The target is a TetR/AcrR family transcriptional regulator from Actinomycetota.

Target sequence: MEGGPVPSIEEPRNARSRRTHQALLVAARELIEQDGLAALTMTTVAERAGVSRRATYLHFASRTDLILALYRHLGETERLGESLQAVWDSPDAVSAVAEWAAHIARAHPRILAVSRAVESARHDDPGAAAMWEYTMSNWLRGCTRLVAWLERDGVLHPGLTVRTAADLLWGLMSWDLLERLIVDRGWSADEFADRLEALLTATFVDQGRRL

Starting binder sequence: DDDDDDDDDEEERRERNEAQAELFREVIAYLDSPDFDEDTDREEIERFIYEQSPDTSVARAVLEFVEAQLDIF

Predicted structure:
């Protein structure tokens, strides 16, 4: 199975190979975040990373493979698990809704550009489509966990079931909502968190019982 | 001829990517099934993945991504 010529980098674990691999990932993320997804090409990433196009192709077969490599490690790089854990550590479900809004506001702007790149790639790449679908399914399970907690605490809005509340919360977590308010309209993360919390509370929590 | 070896590597990479995509869809269906209980069945995800995929490298790649995502949502 190991066919084909391999350039001077025969072992991906050596220090030079690892340094080149990481330089390409850093360069790709910078291009996407600073100049937009269209600026990312195998040529531009090689130039930004200070390596040849040939070396670039030894690490990543395509622009999409590079994007997916960024995506695979995004949660660890941005410490999303630590940020989200504050939600589940809340003393009750209503407090968890507030922390959910805070989590979105502090964490999601940092992953927006790479997430949009995968979202764009999913239309033409089965691997991107599958990883995107998995992530969206995982988000829905998280949304379901939160609204099910509201129901267990007896404070879920009486007009909603857990299913409809989870679907609606998942829809509200749209990248479009975040991008329009924070990026396009210039809302601070604090303002976004406050307004999102108010929206989620008014929508999902039985305010008559909260008193 | 030397440069033509890239076509075989590209086909193998494409086949691996397609196998990974299929396995991801199987994992999604499993996690969404009524038989799955996230609180007690996390270890079973690994077993499911390796049972569904005869290619160990495909299974490992999918498992690593799935495990990275379990604690995020």
């Amino acid at each position: 199975m190991e066919g084909g010529p391999v350039p001077s980098i025969e072992e991906p674990r050596n220090a030079r190979s690892r340094r080149t691999h990481q330089a390409l990932l850093v360069a790709a993320r910078e291009l996407i975040e600073q100049d937009g997804l269209a600026a990312l090409t195998m040529t531009t990433v090689a130039e930004r990373a200070g390596v040849s196009r040939r070396a670039t192709y030894l690490h990543f077969a395509s622009r999409t493979d590079l994007i997916l490599a960024l995506y695979r490690h995004l949660g660890e790089t941005e410490r999303l698990g630590e940020s989200l854990q504050a939600v589940w550590d809340s003393p009750d479900a209503v407090s968890a809704v507030a922390e959910w809004a805070a989590h979105i506001a502090r964490a999601h702007p940092r992953i927006l550009a790479v997430s949009r790149a995968v979202e764009s790639a999913r239309h033409d790449d089965p691997g991107a489509a599958a990883m995107w679908e998995y992530t969206m399914s995982n988000w829905l399970r998280g949304c379901t966990r939160l609204v099910a907690w509201l129901e267990r605490d007896g404070v879920l809005h009486p007009g909603l079931t857990v299913r409809t509340a989870a679907d609606l919360l998942w829809g509200l977590m749209s990248w479009d909502l975040l991008e329009r308010l924070i990026v396009d309209r210039g809302w601070s993360a604090d303002e976004f968190a406050d307004r999102l919390e108010a929206l989620l509370t008014a929508t999902f929590v039985d305010q008559g019982r909260r008193l | 001829d030397d440069d033509d070896d890239d076509d075989d590597d590209e086909e193998e990479r494409r086949e691996r990517n397609e196998a990974q995509a299929e396995l991801f869809r199987e994992v999604i269906a499993y996690l969404d099934s009524p038989d799955f209980d996230e609180d007690t069945d996390r270890e079973e995800i690994e077993r499911f993945i390796y049972e569904q995929s005869p290619d160990t490298s495909v299974a490992r790649a999918v498992l690593e991504f799935v495990e990275a995502q379990l604690d995020i949502f």

All structures and binding outcomes here are computed predictions, and none comes from an experiment.

## Trial 1: Q69M

The binder's Gln69, in helix 3, rests against the target's Tyr134, and its backbone hydrogen-bonds to the target's Asn138. With methionine in its place, predicted binding is reduced. The model cannot place the variant with confidence. Losing the polar amide may matter, but the original contacts do not show why.

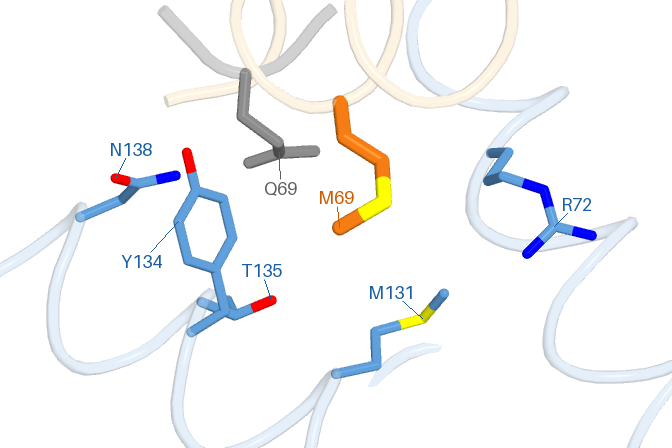
Q69M near the target's Tyr134 and Asn138, with the old side chain gray, the new one orange and target residues blue. Each close-up shows one of several predicted models, with close polar atoms joined by dashes; only those that persist from model to model count as bonds in the text.

## Trial 2: F24V, V66W, F73M

In helix 1, the binder's Phe24 lies against the target's Ala130, Met131 and Tyr134. Val66 in helix 3 also meets Tyr134, while the terminal Phe73 touches the target's Asn138 and Trp139. The calculation strongly disfavors replacing all three, and no reliable binding arrangement emerges. Removing two rings and adding a bulky one could disturb the packing in several ways, so no single replacement can be blamed.

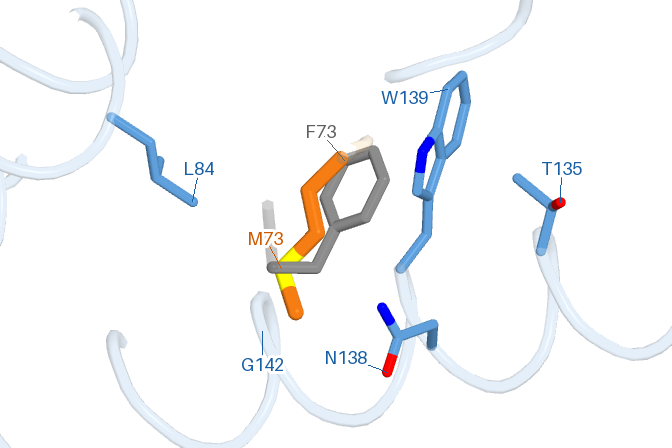
F73M laid onto the earlier pose, near the target's Asn138 and Trp139.

## Trial 3: Q69H

Histidine replaces the binder's Gln69, the neighbor of the target's Tyr134 and Asn138. This is disfavored by the calculation, and the binder's position becomes uncertain. Histidine can still hydrogen-bond, so polarity alone seems insufficient, perhaps because a rigid ring cannot follow glutamine's path.

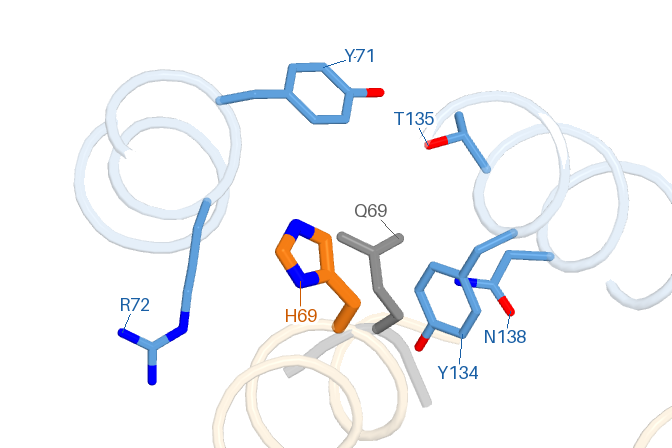
Q69H beside the target's Tyr134, Thr135 and Asn138.

## Trial 4: E12R, F65M, I72L

The binder's Glu12, in helix 1, has no lasting target contact. In helix 3, Phe65 sits among the target's Tyr71, Arg72, Met131 and Tyr134, and Ile72 touches its Gly75 and Leu80. Predicted binding is greatly reduced, with no dependable model of the complex. Losing a well-surrounded ring is a plausible cause, though the other replacements may contribute.

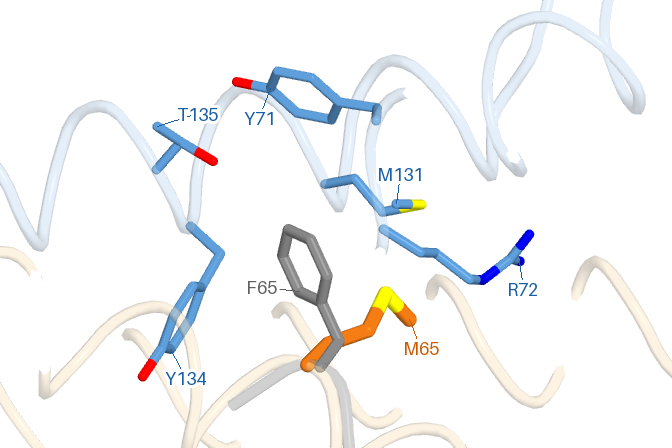
F65M laid onto the earlier pose, among the target's Tyr71, Arg72, Met131 and Tyr134.

## Trial 5: N17Y, F24V, L31I

All three positions are in the binder's helix 1. Asn17 grazes the target's Asp65, Phe24 covers its Ala130, Met131 and Tyr134, and Leu31 meets its Tyr134 and Arg141. The calculation disfavors this set and cannot settle on a pose. Valine may be too short at position 24, but it has only appeared alongside other replacements.

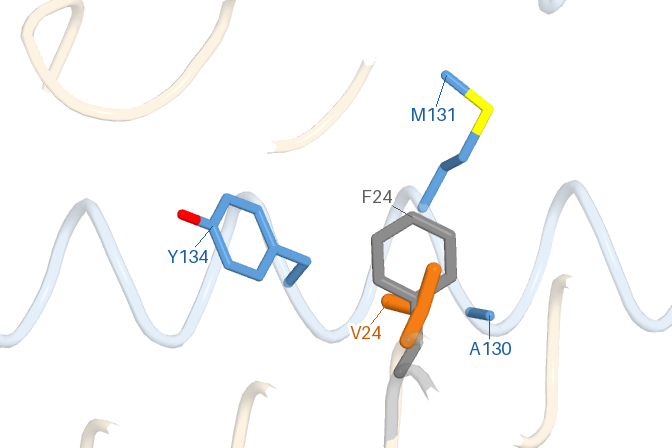
F24V facing the target's Ala130, Met131 and Tyr134.

## Trial 6: D6S, D7P

The binder's Asp6 and Asp7 lie where its acidic N-terminal loop enters helix 1, and neither holds a steady target contact. Predicted binding is improved, and this design becomes the reference.

The binder shifts on the target, although neither new residue makes a lasting contact. The effect is probably indirect: serine followed by proline often starts a helix well, and the pair also thins out a dense run of negative charge.

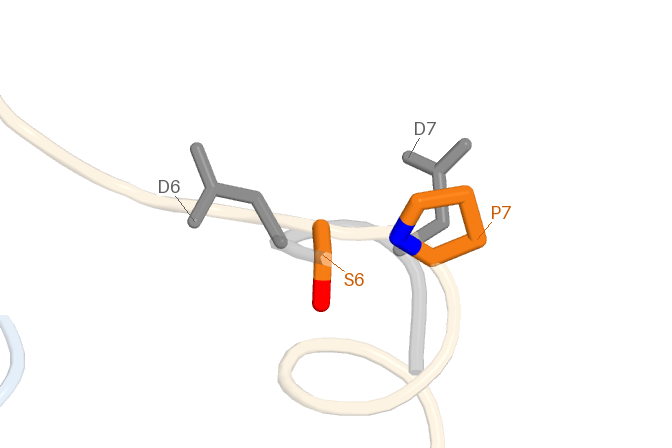
D6S and D7P, with the old binder laid onto the new pose and no target residue near enough to draw.

## Trial 7: D3N

Asp3, in the binder's N-terminal loop, brushes the target's Arg53 and Tyr57. Swapping its acid for an amide leaves predicted binding essentially unchanged, and the reference stays. Asn3 has no persistent contact, which suggests the original one contributes little.

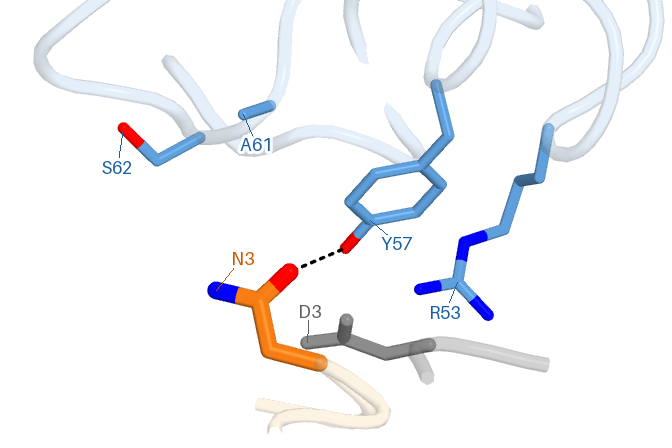
D3N near the target's Arg53 and Tyr57.

## Trial 8: A21L

The binder's Ala21, in helix 1, lightly touches the target's Pro126 and Ala130. Leucine here is strongly disfavored by the calculation, which no longer docks the binder confidently. A light contact need not mean spare room: the helix probably passes too close to the target for a larger side chain.

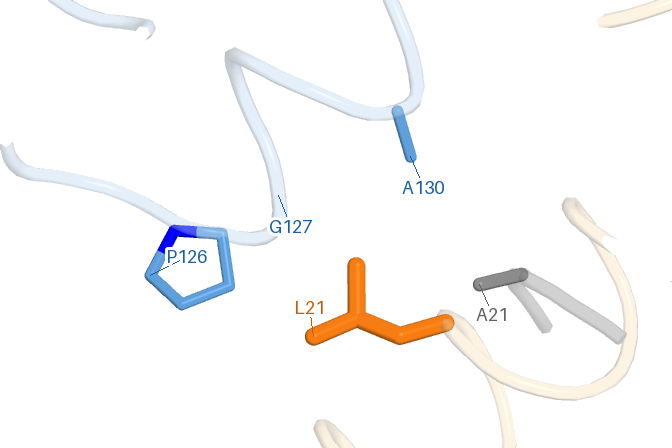
A21L opposite the target's Pro126, Gly127 and Ala130.

## Trial 9: F73Y

In the reference, the binder's terminal Phe73 rests on the target's Asn138 and Arg141. Tyrosine adds just a hydroxyl. Predicted binding is greatly improved, making this the new reference.

Tyr73 lies against the target's Trp100, Asn138 and Trp139 and hydrogen-bonds to its His108. The pose shifts, bringing the binder's Arg16 and Gln20 onto the target's Asp65, while Phe24 leaves the target's Met131 and Phe65 leaves its Arg72. A ring with a polar tip seems to suit this partly aromatic, partly polar site, though the repositioning may supply some of the gain.

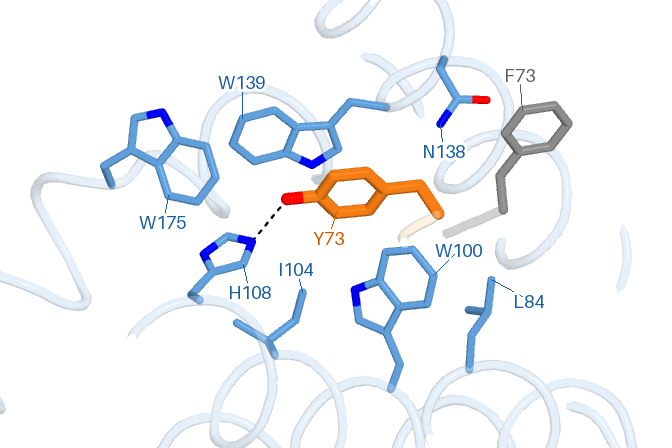
F73Y near the target's Trp100, His108, Asn138 and Trp139, with the old binder laid onto the new pose.

## Trial 10: D4Q, R13P, V66G

The binder's Asp4 forms a salt bridge with the target's Arg53, Arg13 in helix 1 touches the target's Ser62, and Val66 leans on its Tyr134. Together, the replacements sharply reduce predicted binding.

Gln4 loses the salt bridge, Pro13 still meets Ser62, and Gly66 hardly reaches Tyr134. Proline and glycine also tend to destabilize the middle of a helix, so each replacement is a possible cause.

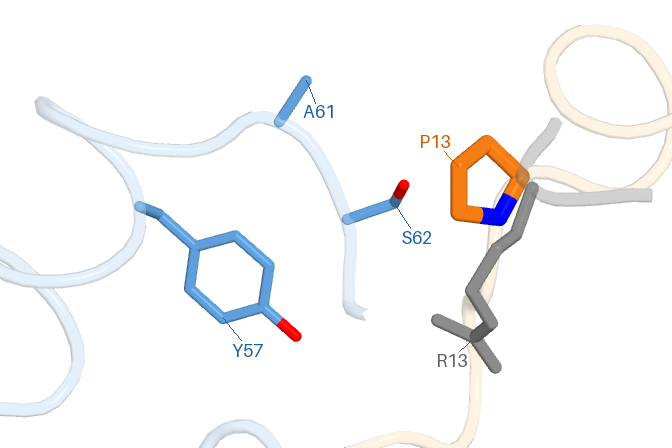
R13P near the target's Tyr57, Ala61 and Ser62.

## Trial 11: I72Y

The binder's Ile72 now contacts the target's Leu80 and Ile111, with a backbone hydrogen bond to its His103. The calculation strongly disfavors tyrosine here.

Tyr72 lies on the target's Gly75 and Leu80 and hydrogen-bonds to the backbone of its Tyr71. Meanwhile the binder's Arg16, Ala68 and Gln69 each lose a packing contact. In this design, accommodating the larger ring may unsettle the rest of the interface.

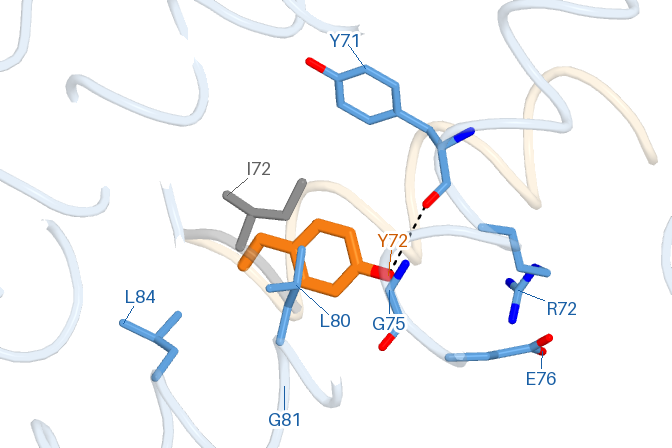
I72Y near the target's Tyr71, Gly75 and Leu80.

## Trial 12: Q69N

The binder's Gln69 currently fits against the target's Tyr134, Thr135 and Asn138, keeping its backbone bond to Asn138. With asparagine, one carbon shorter, predicted binding is greatly reduced.

Asn69 retains the backbone bond but packs only against the target's Tyr71, and the salt bridge from the binder's Glu64 to the target's Arg72 disappears. Reach appears to matter here, since the same amide on a shorter stem does not suffice.

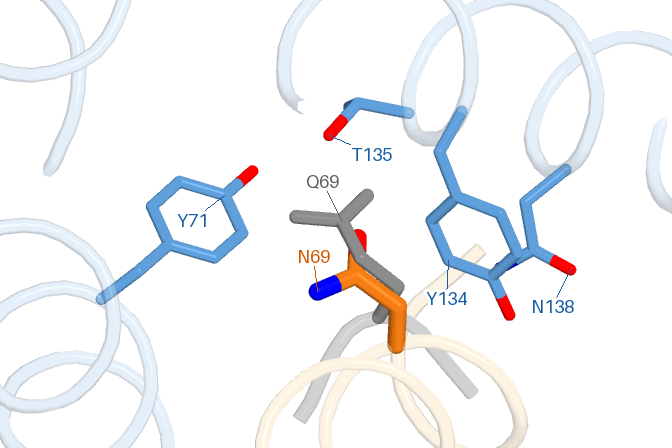
Q69N among the target's Tyr71, Tyr134, Thr135 and Asn138.

## Trial 13: F24L, L31Q, I72Y

The binder's Phe24 touches the target's Leu68, Ala130 and Tyr134, Leu31 its Tyr134 and Arg141, and Ile72 its Leu80, Ile111 and His103. This combination is favored by the calculation and becomes the reference.

Leu24 covers the target's Ala130, Met131 and Tyr134. Gln31 keeps leucine's partners and adds a hydrogen bond to Tyr134, while Tyr72 lies over the target's Gly75, Leu80 and Gly81. The binder's Asn17 also gains hydrogen bonds to the target's Asp125 and Gly127 backbone, although a few packing contacts elsewhere vanish.

Since I72Y alone greatly reduces predicted binding, context evidently matters. The helix 1 replacements may let the binder sit in a way that accommodates the ring, but their separate contributions are unknown.

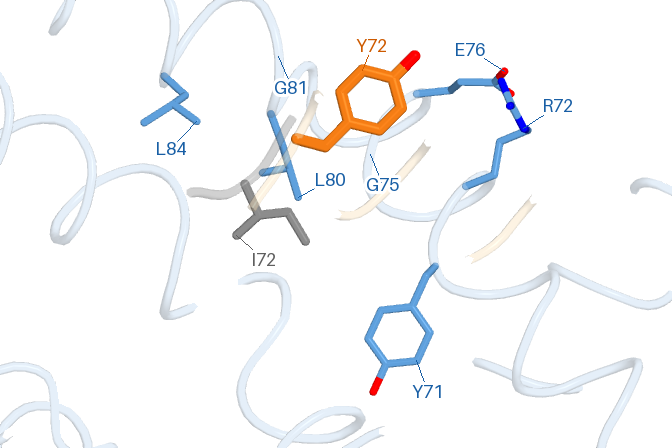
I72Y alongside the target's Gly75, Leu80 and Gly81.

## Trial 14: N17T, Q69M

The binder's Asn17 hydrogen-bonds to the target's Thr64, Asp125 and Gly127 backbone. Gln69 touches the target's Tyr134 and hydrogen-bonds to its Thr135 and Asn138. Predicted binding is about the same after both replacements, so the reference is kept.

Thr17 retains only the Thr64 bond but also packs against the target's Pro126. Met69 meets the target's Tyr71, Tyr134 and Thr135 and preserves the backbone bond to Asn138. New packing may offset the lost hydrogen bonds.

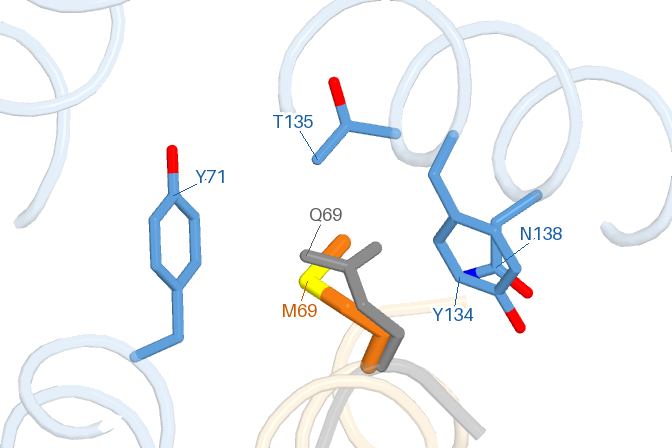
Q69M near the target's Tyr71, Tyr134, Thr135 and Asn138.

## Trial 15: A21V, V66L

The binder's Ala21 sits against the target's Pro126, and Val66 against its Tyr134. Enlarging both is strongly disfavored by the calculation.

Each keeps its partner, but the binder's Arg16 loses its salt bridge to the target's Asp65, and Asn17 loses its bonds to Asp125 and Gly127. Valine may push helix 1 away, in keeping with A21L, though Leu66 could share the responsibility.

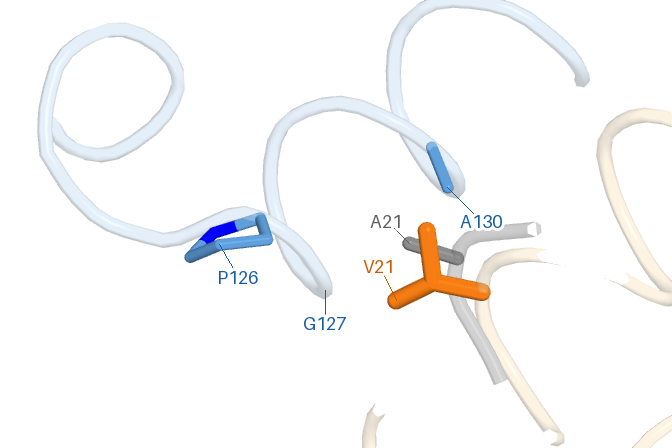
A21V opposite the target's Pro126, Gly127 and Ala130.

## Trial 16: D2N, N17R

The binder's Asp2 pairs with the target's Arg53 and touches its Met42, including a hydrogen bond to that backbone. Asn17 bonds to the target's Thr64, Asp125 and Gly127. Predicted binding falls steeply.

Asn2 holds no steady contact, Arg17 only skims the target's Asp65 and Asp125, and the neighboring Arg16 loses its salt bridge. Arginine may be too long for this site despite its complementary charge, but the lost acid at position 2 could matter as much.

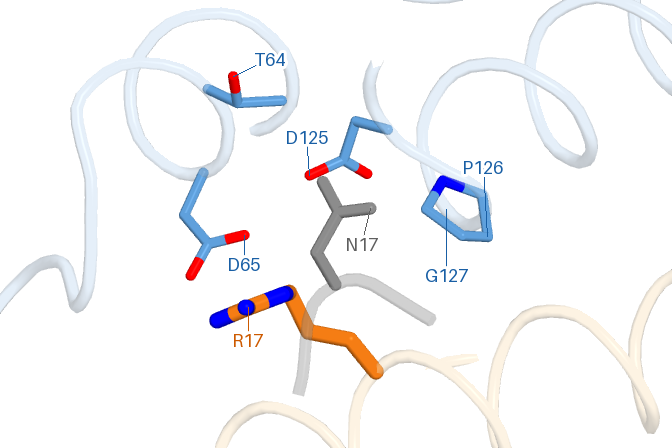
N17R near the target's Thr64, Asp65, Asp125 and Gly127.

## Trial 17: I28L, F65L

The binder's Ile28, in helix 1, contacts the target's Glu133 and Tyr134, while Phe65 nestles among its Leu68, Tyr71, Met131 and Tyr134. With leucine at both positions, predicted binding is greatly reduced.

Leu28 meets the target's Tyr134 and Ser137. Leu65 reaches only its Arg72 and Met131, abandoning both tyrosines. This suggests position 65 needs its ring, although neither F65L nor F65M is tested alone.

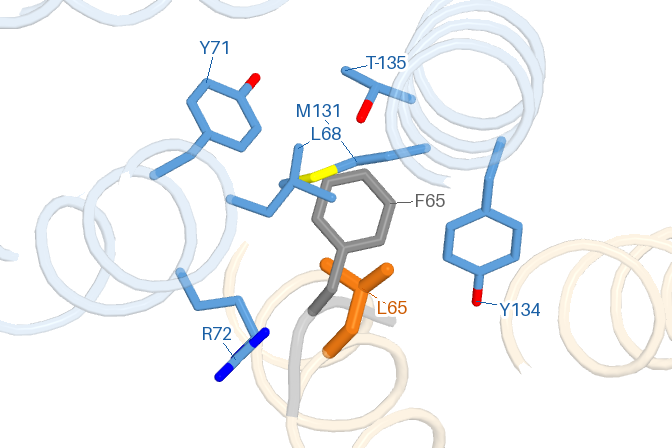
F65L among the target's Leu68, Tyr71, Met131 and Tyr134.

## Trial 18: Q69M

Methionine alone now replaces the binder's Gln69, which touches the target's Tyr134 and bonds to its Thr135 and Asn138. Predicted binding is effectively unchanged, and the reference stands.

Met69 gives up the Thr135 hydrogen bond, keeps the backbone bond, and packs against the target's Tyr71, Tyr134, Thr135 and Asn138. The same replacement is disfavored in the starting design, so this tolerance probably depends on the more developed interface around it.

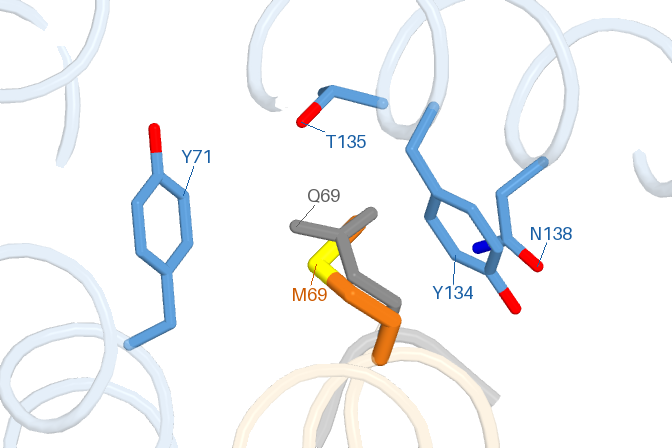
Q69M beside the target's Tyr71, Tyr134, Thr135 and Asn138.

## The resulting design

The best design comes from trial 13 and carries D6S, D7P, F24L, L31Q, I72Y and F73Y. Its predicted binding is greatly improved over the start, and its interface is modelled with confidence.

Final binder sequence: DDDDDSPDDEEERRERNEAQAELLREVIAYQDSPDFDEDTDREEIERFIYEQSPDTSVARAVLEFVEAQLDYY

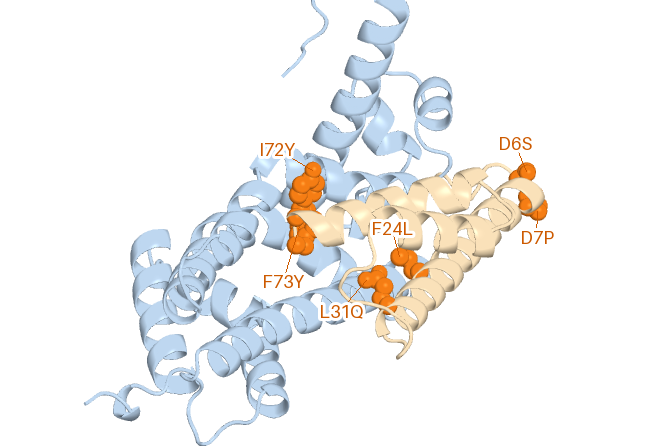
The whole final complex, with the target pale blue, the binder pale orange and side chains that differ from the start as orange spheres.

## What the target wants from a binder

The predictions favor a mostly hydrophobic cluster around the target's Tyr134, formed by the binder's Leu24, Ile28, Phe65 and Val66, with Gln31 hydrogen-bonding at its edge. Position 65 appears to need an aromatic ring. Position 69 favors a long, flexible side chain: glutamine, or methionine in the later design.

Tyrosine at binder position 73 gives the clearest single gain. In the final model it contacts the target's Tyr71, Leu80 and Ile111, so its original bond to His108 may be dispensable. Tyrosine at 72 is favored only together with Leu24 and Gln31.

Around this core, the predictions favor alanine at 21, a compact polar residue at 17, and serine and proline at the start of helix 1. The final model also pairs the binder's Asp2 and Asp5 with the target's Arg53, Arg16 with Asp65, Arg25 with Glu133, Asp32 with Arg141, and Glu64 and Glu67 with Arg72.

The predictions argue against extra bulk at 21 and against asparagine or histidine at 69. Less certainly, because these changes come only in combinations, they discourage valine at 24, bulky residues at 17, replacing Phe65 or Val66, removing acids that pair with the target's Arg53, and putting proline or glycine in mid-helix.